Student: How does a binder grip a helical surface where greasy side chains, which favor burial, lie among charged ones, which need water or a polar partner? Our target is the Spo0A C-terminal domain-containing protein from an unclassified Anaerotruncus, and our binder is a nanobody, numbered sequentially along its chain.

Target: MTETPLQPIYSLKELLRILHISKAYDGYPLLVTAVELAMEDEDRLLRVTKLLYPEIARRHGTSTVCVQKNLRKVIAVCWEHDGKNRIQAISGLCYEQKPTPEIFIGILADYMEKIQRGGKSR

Starting nanobody: EVQLVESGGGLVQAGGSLGLSCSASGLTFSLYFMGWYRQAPGKQREFVARIFLASLIKYADTVKGRFTISRDNAKNTVYLQMNSLKPEDTAVYYCSSRLSDDEQYWGQGTLVTVSS

A model of the two together, with the target as the first chain:
């Protein structure tokens, strides 16, 4: 493990803090669950309305419409508050447009996979 | 228009190694799940590997530990490093790009022959 800013991140909570994603948003706990589910099975990101949102809704006692709405809101707030640069810092990629929820969640899941493996491979 | 072009196929001895590449154009490459499928003569096309970004990766059980998928988003290229090749790996290998179950594109394929 290195001491660089991107390497000391050990948890999804710290990653979300660096992205300036506030715990005050209703979408925050939904996003945490979404990232964890995507890390378990990335196929969920290919079929979010059938494989991801229903499971999030079930775990949080809410509707799939509510899940989608709150996730979109959290992502929009992040993007409007200099999220492009922060996303580039954690992913190494440049985006011209606000990512969809599946892409945003995928970026976070990809980063968490990297840090959980110690950054040694891939 | 989306174009996926595979290269690197050829003849290799069992136990050997071969690297495939796939160049993509006509899409925002970094946003797509990129993957490899293969089709042996007389068989159905089967999944080999898929990657999102750099680290969100899935392999078929039959190739896990022997094949490595990677990508270079700056060059719009996805790679498949195939090690410890077996005659049963003989197939036409296809590059795939995928945004969802409903949006998937294919390359023309590149032939890999593994001789015993």
């Amino acid at each position: 493990m290195t001491e660089t800013p991107l390497q000391p991140i050990y948890s999804l909570k710290e990653l979300l803090r660096i992205l300036h994603i506030s715990k005050a948003y209703d979408g925050y706990p939904l996003l945490v669950t979404a990232v964890e589910l995507a890390m378990e099975d990335e196929d969920r990101l290919l079929r979010v309305t059938k494989l991801l949102y229903p499971e999030i809704a079930r775990r949080h006692g809410t509707s799939t419409v509510c899940v989608q709405k709150n996730l979109r809101k959290v992502i929009a707030v992040c993007w409007e508050h200099d999220g492009k640069n922060r996303i580039q810092a954690i992913s190494g990629l440049c985006y011209e447009q606000k990512p969809t929820p599946e892409i945003f969640i995928g970026i976070l899941a990809d980063y968490m996979e990297k840090i959980q493996r110690g950054g040694k491979s891939r | 228009e989306v174009q996926l072009v595979e290269s690197g196929g050829g003849l290799v001895q069992a136990g050997g190694s071969l690297g495939l590449s796939c160049s993509a154009s006509g899409l925002t490459f970094s946003l797509y799940f990129m993957g490899w499928y293969r089709q042996a003569p007389g068989k159905q096309r089967e999944f080999v590997a898929r990657i999102f970004l750099a680290s969100l990766i899935k392999y078929a059980d039959t190739v896990k530990g022997r094949f490595t998928i990677s990508r270079d988003n700056a060059k719009n290229t996805v790679y498949l490093q195939m090690n410890s090749l077996k005659p049963e790996d003989t197939a036409v290998y296809y590059c795939s790009s995928r945004l969802s179950d409903d949006e998937q594109y294919w390359g023309q394929g590149t032939l890999v022959t593994v001789s015993s």

Tutor: It has to match both chemistries at once. The target offers hydrophobic Leu45, Leu46, Ile103 and Ile107 near acidic Glu42, Asp43 and Asp110, with Leu93 and Tyr95 on a loop. All structures and binding effects here are model predictions, not experimental findings. Each variant is compared with the incumbent, the best design so far.

Student: How does predicted binding shift, if at all, with Leu31→His + Arg50→Lys + Ser55→Lys?

Tutor: It shifts sharply downward, and no reliable pose emerges. In the starting binder, Leu31 rests on the target's Tyr95, Arg50 forms salt bridges with Glu42 and Asp43, and Ser55 hydrogen-bonds through its backbone to Asp110. Lysine may not reproduce arginine's broad charged tip, but no swap can be singled out.

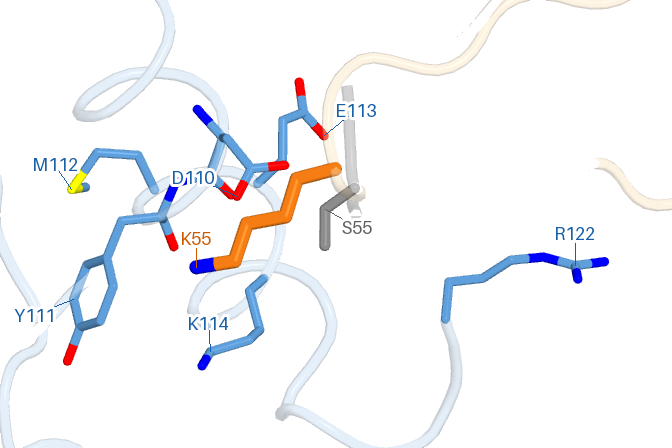
Ser55→Lys is laid onto the earlier pose near the target's Asp110, Glu113 and Lys114, with the old side chain gray, the new one orange and target residues blue. Here and below, any dashes link polar atoms that lie close in one sampled model; a bond that most other predictions lack is treated as absent in the text.

Student: Is Ala54→Pro expected to strengthen binding?

Tutor: No, predicted binding gets much weaker, without a dependable pose. The binder's Ala54, in CDR2, makes a backbone hydrogen bond to the target's Asp110. Proline lacks an amide hydrogen and restricts the backbone, which this version of the binder may be unable to accommodate.

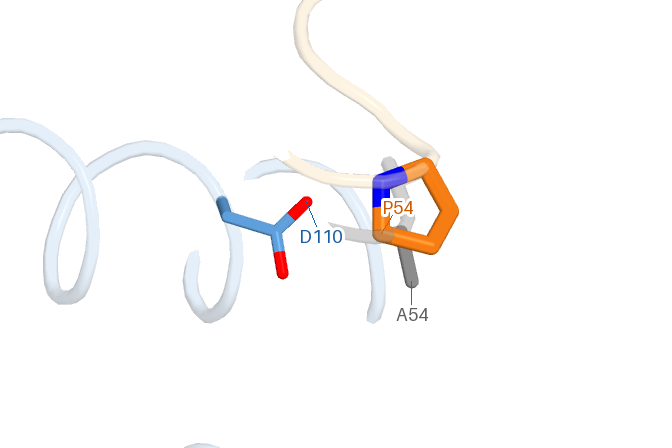
Ala54→Pro is shown beside the target's Asp110.

Student: Would the modelled binder bind better or worse after Ser30→Ile?

Tutor: Worse, apparently. Either side chain at this CDR1 position touches the target's Leu93. Elsewhere, the binder's Leu56 gains Gly106, but Leu31 loses Tyr95, Phe52 loses Gly106 and Leu53 loses Leu93. The extra bulk may unsettle neighboring packing in this setting.

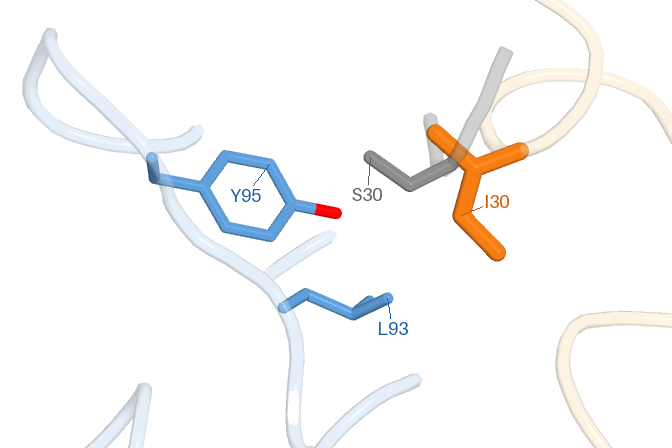
Ser30→Ile is shown with the target's Leu93 and Tyr95.

Student: Should Leu31→Phe + Arg50→Leu + Ala54→Tyr be considered a downgrade from the incumbent?

Tutor: Yes, a large predicted downgrade, with no trustworthy pose. Leucine cannot replace Arg50's salt bridges to the target's Glu42 and Asp43, and the new rings could crowd the target's Tyr95 and Asp110. Any of these might be responsible.

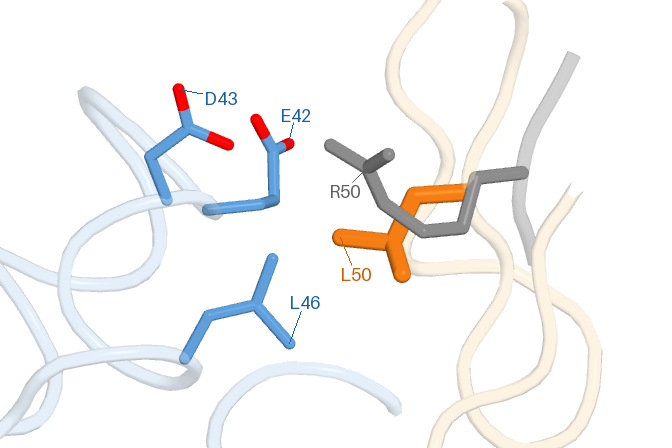
Arg50→Leu is shown with the target's Glu42, Asp43 and Leu46.

Student: Which way, if any, does Leu99→Arg shift computed binding?

Tutor: It shifts strongly upward, making this the incumbent. The binder's Leu99 only grazes the target's Ile103, and Arg99 only grazes Leu46. Its CDR3 neighbors, however, gain hydrogen bonds to the target's backbone, Arg98 at Leu46 and Ser100 at Leu45. Ser30 also reaches Tyr95, while Leu53 loses Leu93. I infer that the benefit is indirect, through a better-seated loop.

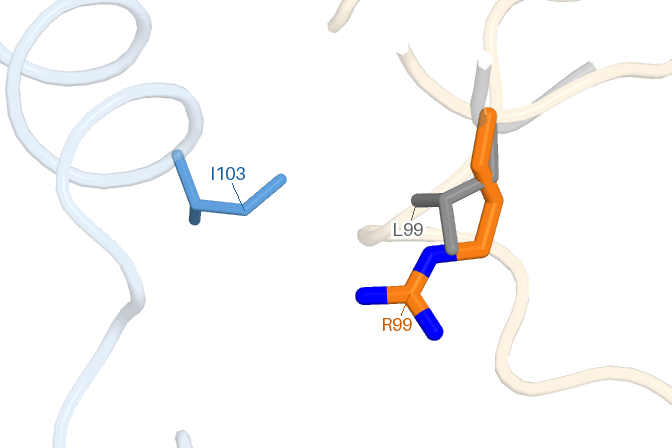
Leu99→Arg is shown near the target's Ile103.

Student: Does Ser30→Ile + Ala54→Pro + Ser55→Arg strengthen predicted binding?

Tutor: Yes, it does, and all three swaps carry forward. The binder's Ile30 keeps the target's Leu93 and Tyr95, while Pro54 gives up the hydrogen bond to Asp110. Arg55 retains its backbone bond to Asp110, adds a salt bridge to it, and lies along Glu113, Lys114 and Arg117, despite the last two sharing its charge. The binder's Arg99 also pairs with Glu102.

Ile30 and Pro54 each hurt alone in the starting design, so context matters. Arg55 may compensate, but its contribution isn't isolated.

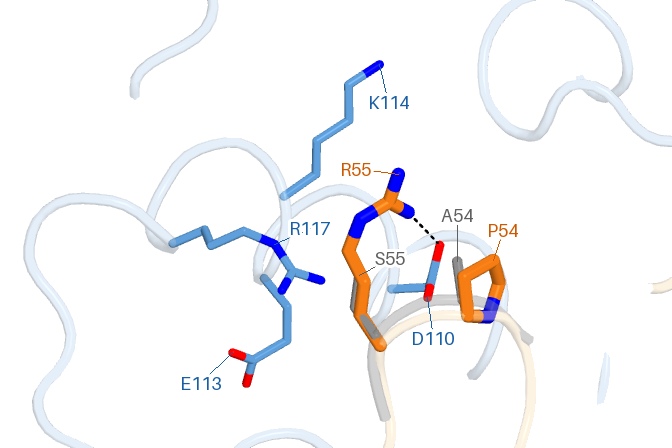
Ser55→Arg and Ala54→Pro are shown with the target's Asp110, Glu113, Lys114 and Arg117.

Student: Is binding expected to be better or worse after Phe52→Leu?

Tutor: Neither, it should be similar, so the incumbent stays. The binder's Phe52 sits against the target's Leu45 and Ile103, whereas leucine just brushes Leu45, and Leu31 loses Ile103 too. That thinner packing costs little, suggesting the ring is not essential.

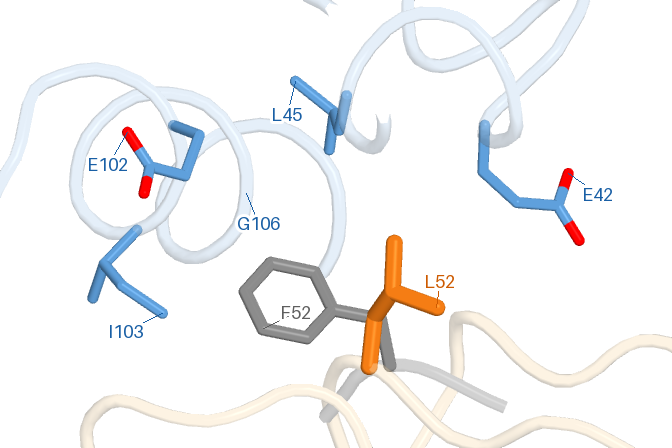
Phe52→Leu is shown with the target's Leu45, Ile103 and Gly106.

Student: In the predictions, is Ser100→Met a downgrade?

Tutor: Yes, a downgrade. The binder's Ser100 hydrogen-bonds to the target's backbone at Leu45, Leu46 and Val48. Methionine keeps only the contact with Glu102, and Arg99's salt bridge to that residue disappears. A small hydroxyl seems to suit these backbone groups better than a long nonpolar chain.

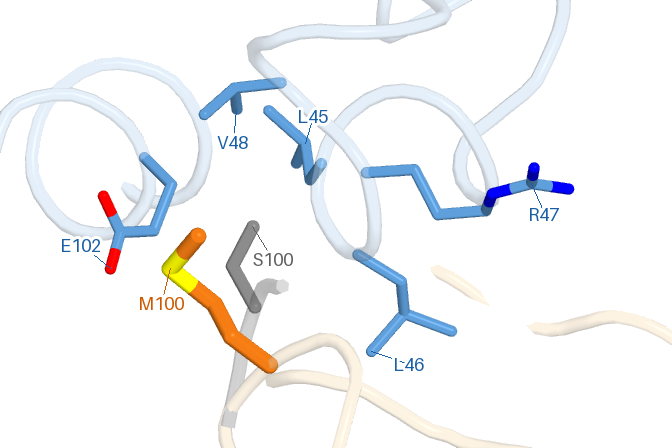
Ser100→Met is shown with the target's Leu45, Leu46, Val48 and Glu102.

Student: How does modelled binding respond to Ile30→Arg + Leu31→Asn + Arg55→Gly?

Tutor: It shifts steeply downward. The binder's position 30 loses the target's Leu93, and position 31 loses Tyr95. Gly55 keeps the backbone bond to Asp110 but forfeits the salt bridge and the packing along that helix. Both regions lose contact, so the cost can't be apportioned.

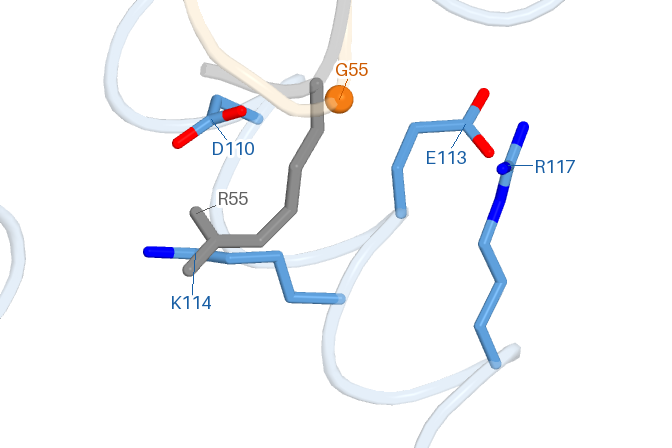
Arg55→Gly is shown with the target's Asp110, Glu113, Lys114 and Arg117.

Student: Does the model have Asp101→Glu strengthening binding?

Tutor: No, predicted binding gets far weaker. The binder's Asp101 bonds backbone to backbone with the target's Leu46 and also hydrogen-bonds to Val48 and Thr49. Glutamate still reaches Arg47 and Thr49 but loses the bonds to Leu46 and Val48. The charge is unchanged, so the extra methylene probably spoils a close geometric fit.

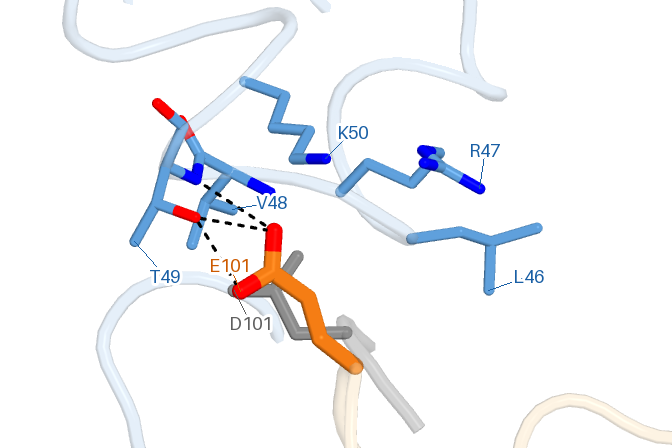
Asp101→Glu is shown with the target's Leu46, Arg47, Val48 and Thr49.

Student: Would predicted binding be better or worse after Phe52→Glu + Arg55→Pro + Leu56→Ile?

Tutor: Much worse, apparently, with no credible pose. Glu52 would bring charge to the target's Leu45 and Ile103, and Pro55 can supply neither an amide hydrogen nor a positive charge to Asp110. Ile56 reshapes a side chain that lay against Gly106, Ala109 and Asp110. Their separate effects are unknown.

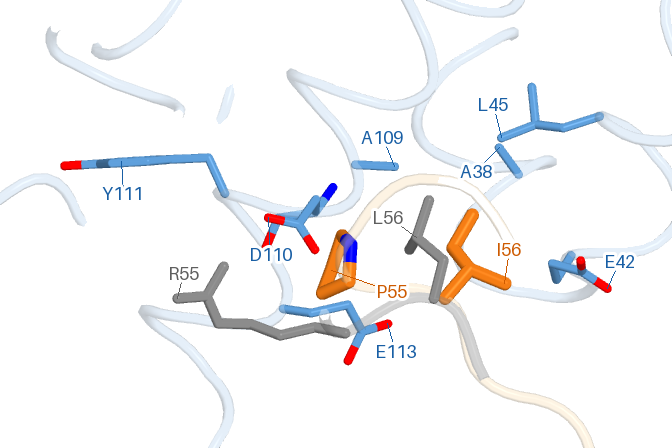
Arg55→Pro and Leu56→Ile are laid onto the earlier pose near the target's Ala109, Asp110 and Glu113.

Student: Does Arg50→Tyr + Phe52→His + Ser100→Ala count as a downgrade?

Tutor: Yes, a major one in the model. The binder's Tyr50 keeps the target's Leu46 and bonds to Glu42's backbone, but the salt bridges are gone. His52 holds Ile103 but loses Leu45, and Ala100 lacks serine's hydrogen bonds. The lost polar pairings plausibly matter, though the swaps are confounded.

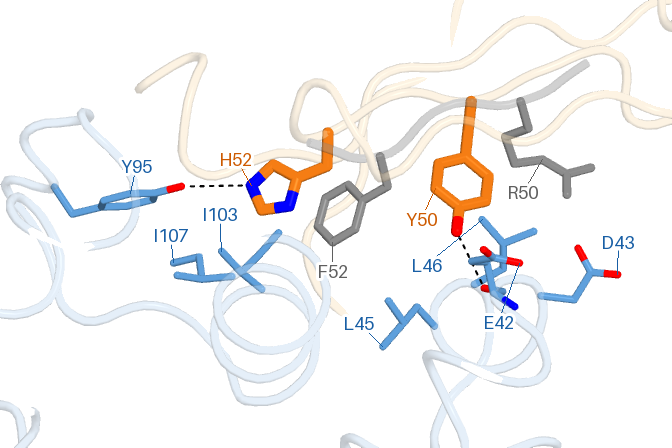
Arg50→Tyr and Phe52→His are shown with the target's Glu42, Asp43, Leu45, Leu46 and Ile103.

Student: What shift, if any, is predicted for Arg55→Gln + Lys58→Glu + Asp101→Glu?

Tutor: A large downward one, leaving the pose uncertain. The binder's Glu101 is already costly alone. In addition, Gln55 cannot form a salt bridge with the target's Asp110, and Glu58 puts an acid where lysine paired with Asp41 and Asp43, probably inviting repulsion.

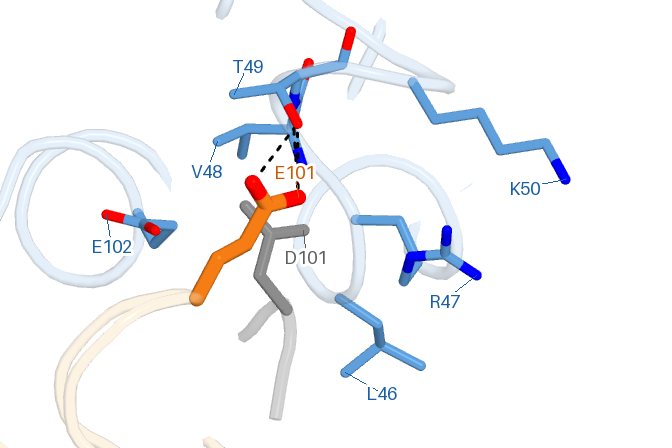
Asp101→Glu is shown with the target's Leu46, Arg47, Thr49 and Lys50.

Student: Should Phe33→Met + Leu56→Tyr + Ser100→Glu strengthen binding?

Tutor: No, it is predicted to be much weaker, and the binder finds no convincing placement. Met33 removes a ring from the target's Leu45 and Leu46, Tyr56 adds bulk near Gly106, and Glu100 brings an acid close to Glu102. Each is a possible cause.

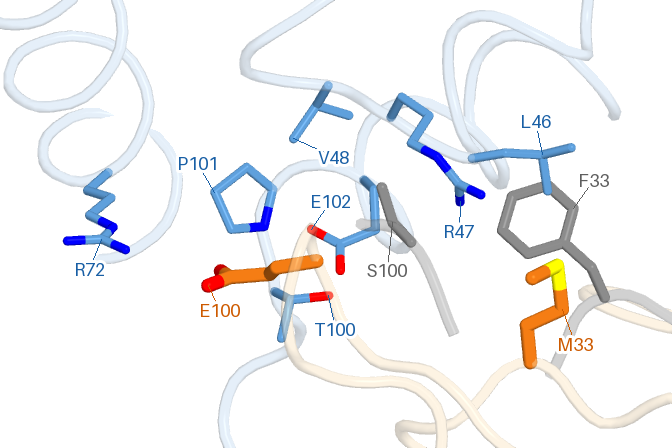
Ser100→Glu and Phe33→Met are shown with the target's Leu46, Val48 and Glu102.

Student: Does the binder fare better or worse after Phe33→Leu + Lys58→Leu + Ser100→Asn?

Tutor: Far worse in the predictions, again without a reliable pose. Leu33 offers the target's Leu45 and Leu46 less surface, and Leu58 cannot pair with Asp41 or Asp43. Asn100 can hydrogen-bond but may be too large for serine's niche. These remain untested separately.

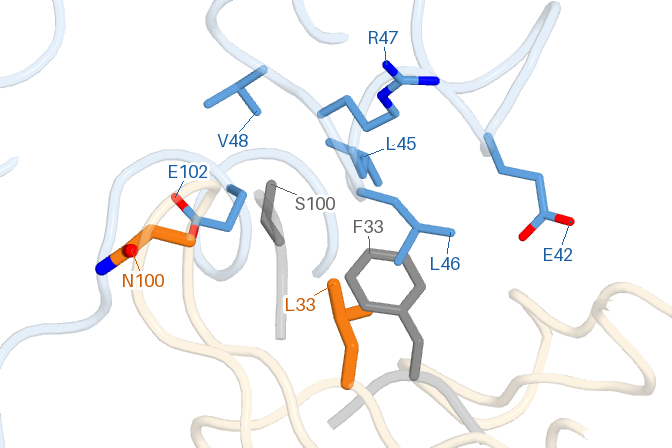
Ser100→Asn and Phe33→Leu are shown with the target's Leu45, Leu46, Val48 and Glu102.

Student: Should Leu31→His be considered a downgrade from the incumbent?

Tutor: No, a predicted upgrade, and it is kept. The binder's His31 touches the target's Tyr95 and Ile103, just as leucine did, while Phe52 loses Leu45 and the salt bridges from Lys58 to Asp41 and Arg99 to Glu102 disappear. Histidine's ring might suit Tyr95, but the contacts don't explain the gain. Its earlier poor showing came with other swaps in a different background.

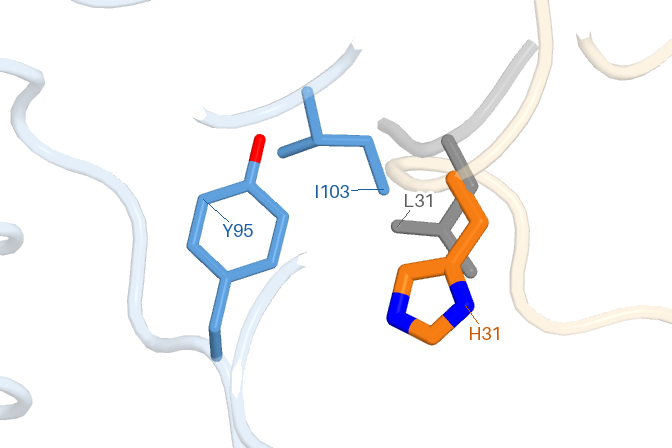
Leu31→His is shown with the target's Tyr95 and Ile103.

Student: Which design is best overall?

Tutor: The one carrying Ser30→Ile + Leu31→His + Ala54→Pro + Ser55→Arg + Leu99→Arg. It is predicted to bind far better than the start, with a confidently modelled interface.

Final nanobody: EVQLVESGGGLVQAGGSLGLSCSASGLTFIHYFMGWYRQAPGKQREFVARIFLPRLIKYADTVKGRFTISRDNAKNTVYLQMNSLKPEDTAVYYCSSRRSDDEQYWGQGTLVTVSS

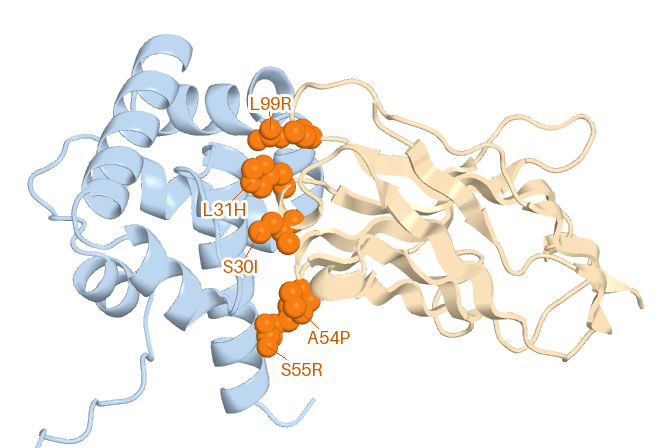
The whole final complex is shown with the target pale blue, the binder pale orange and the side chains that differ from the start as orange spheres.

Student: So what does this target want from a binder?

Tutor: The predictions favor short polar side chains in CDR3, Ser100 and Asp101, fitted to the target's backbone from Leu45 to Thr49, with Arg99 beside them apparently helping indirectly. They favor positive charge facing the target's acids, with Arg50 and Lys58 at Asp43 and Arg55 at Asp110, though that evidence comes from combined swaps.

Nonpolar packing completes the modelled interface. The binder's Phe33 covers the target's Leu45 and Leu46, Phe52 meets Ile103, and Leu53 and Leu56 lie near Gly106. Leucine is tolerated at 52. In CDR1, Ile30 meets the target's Leu93 and Tyr95, and histidine outperforms leucine at 31.

The predictions argue against lengthening Asp101, replacing Ser100 with a long nonpolar chain, or stripping the binder's positive charges from the acidic patches. Ile30 and Pro54 are unsafe to transplant alone, since they appear in an improved design only together with Arg55 and Arg99.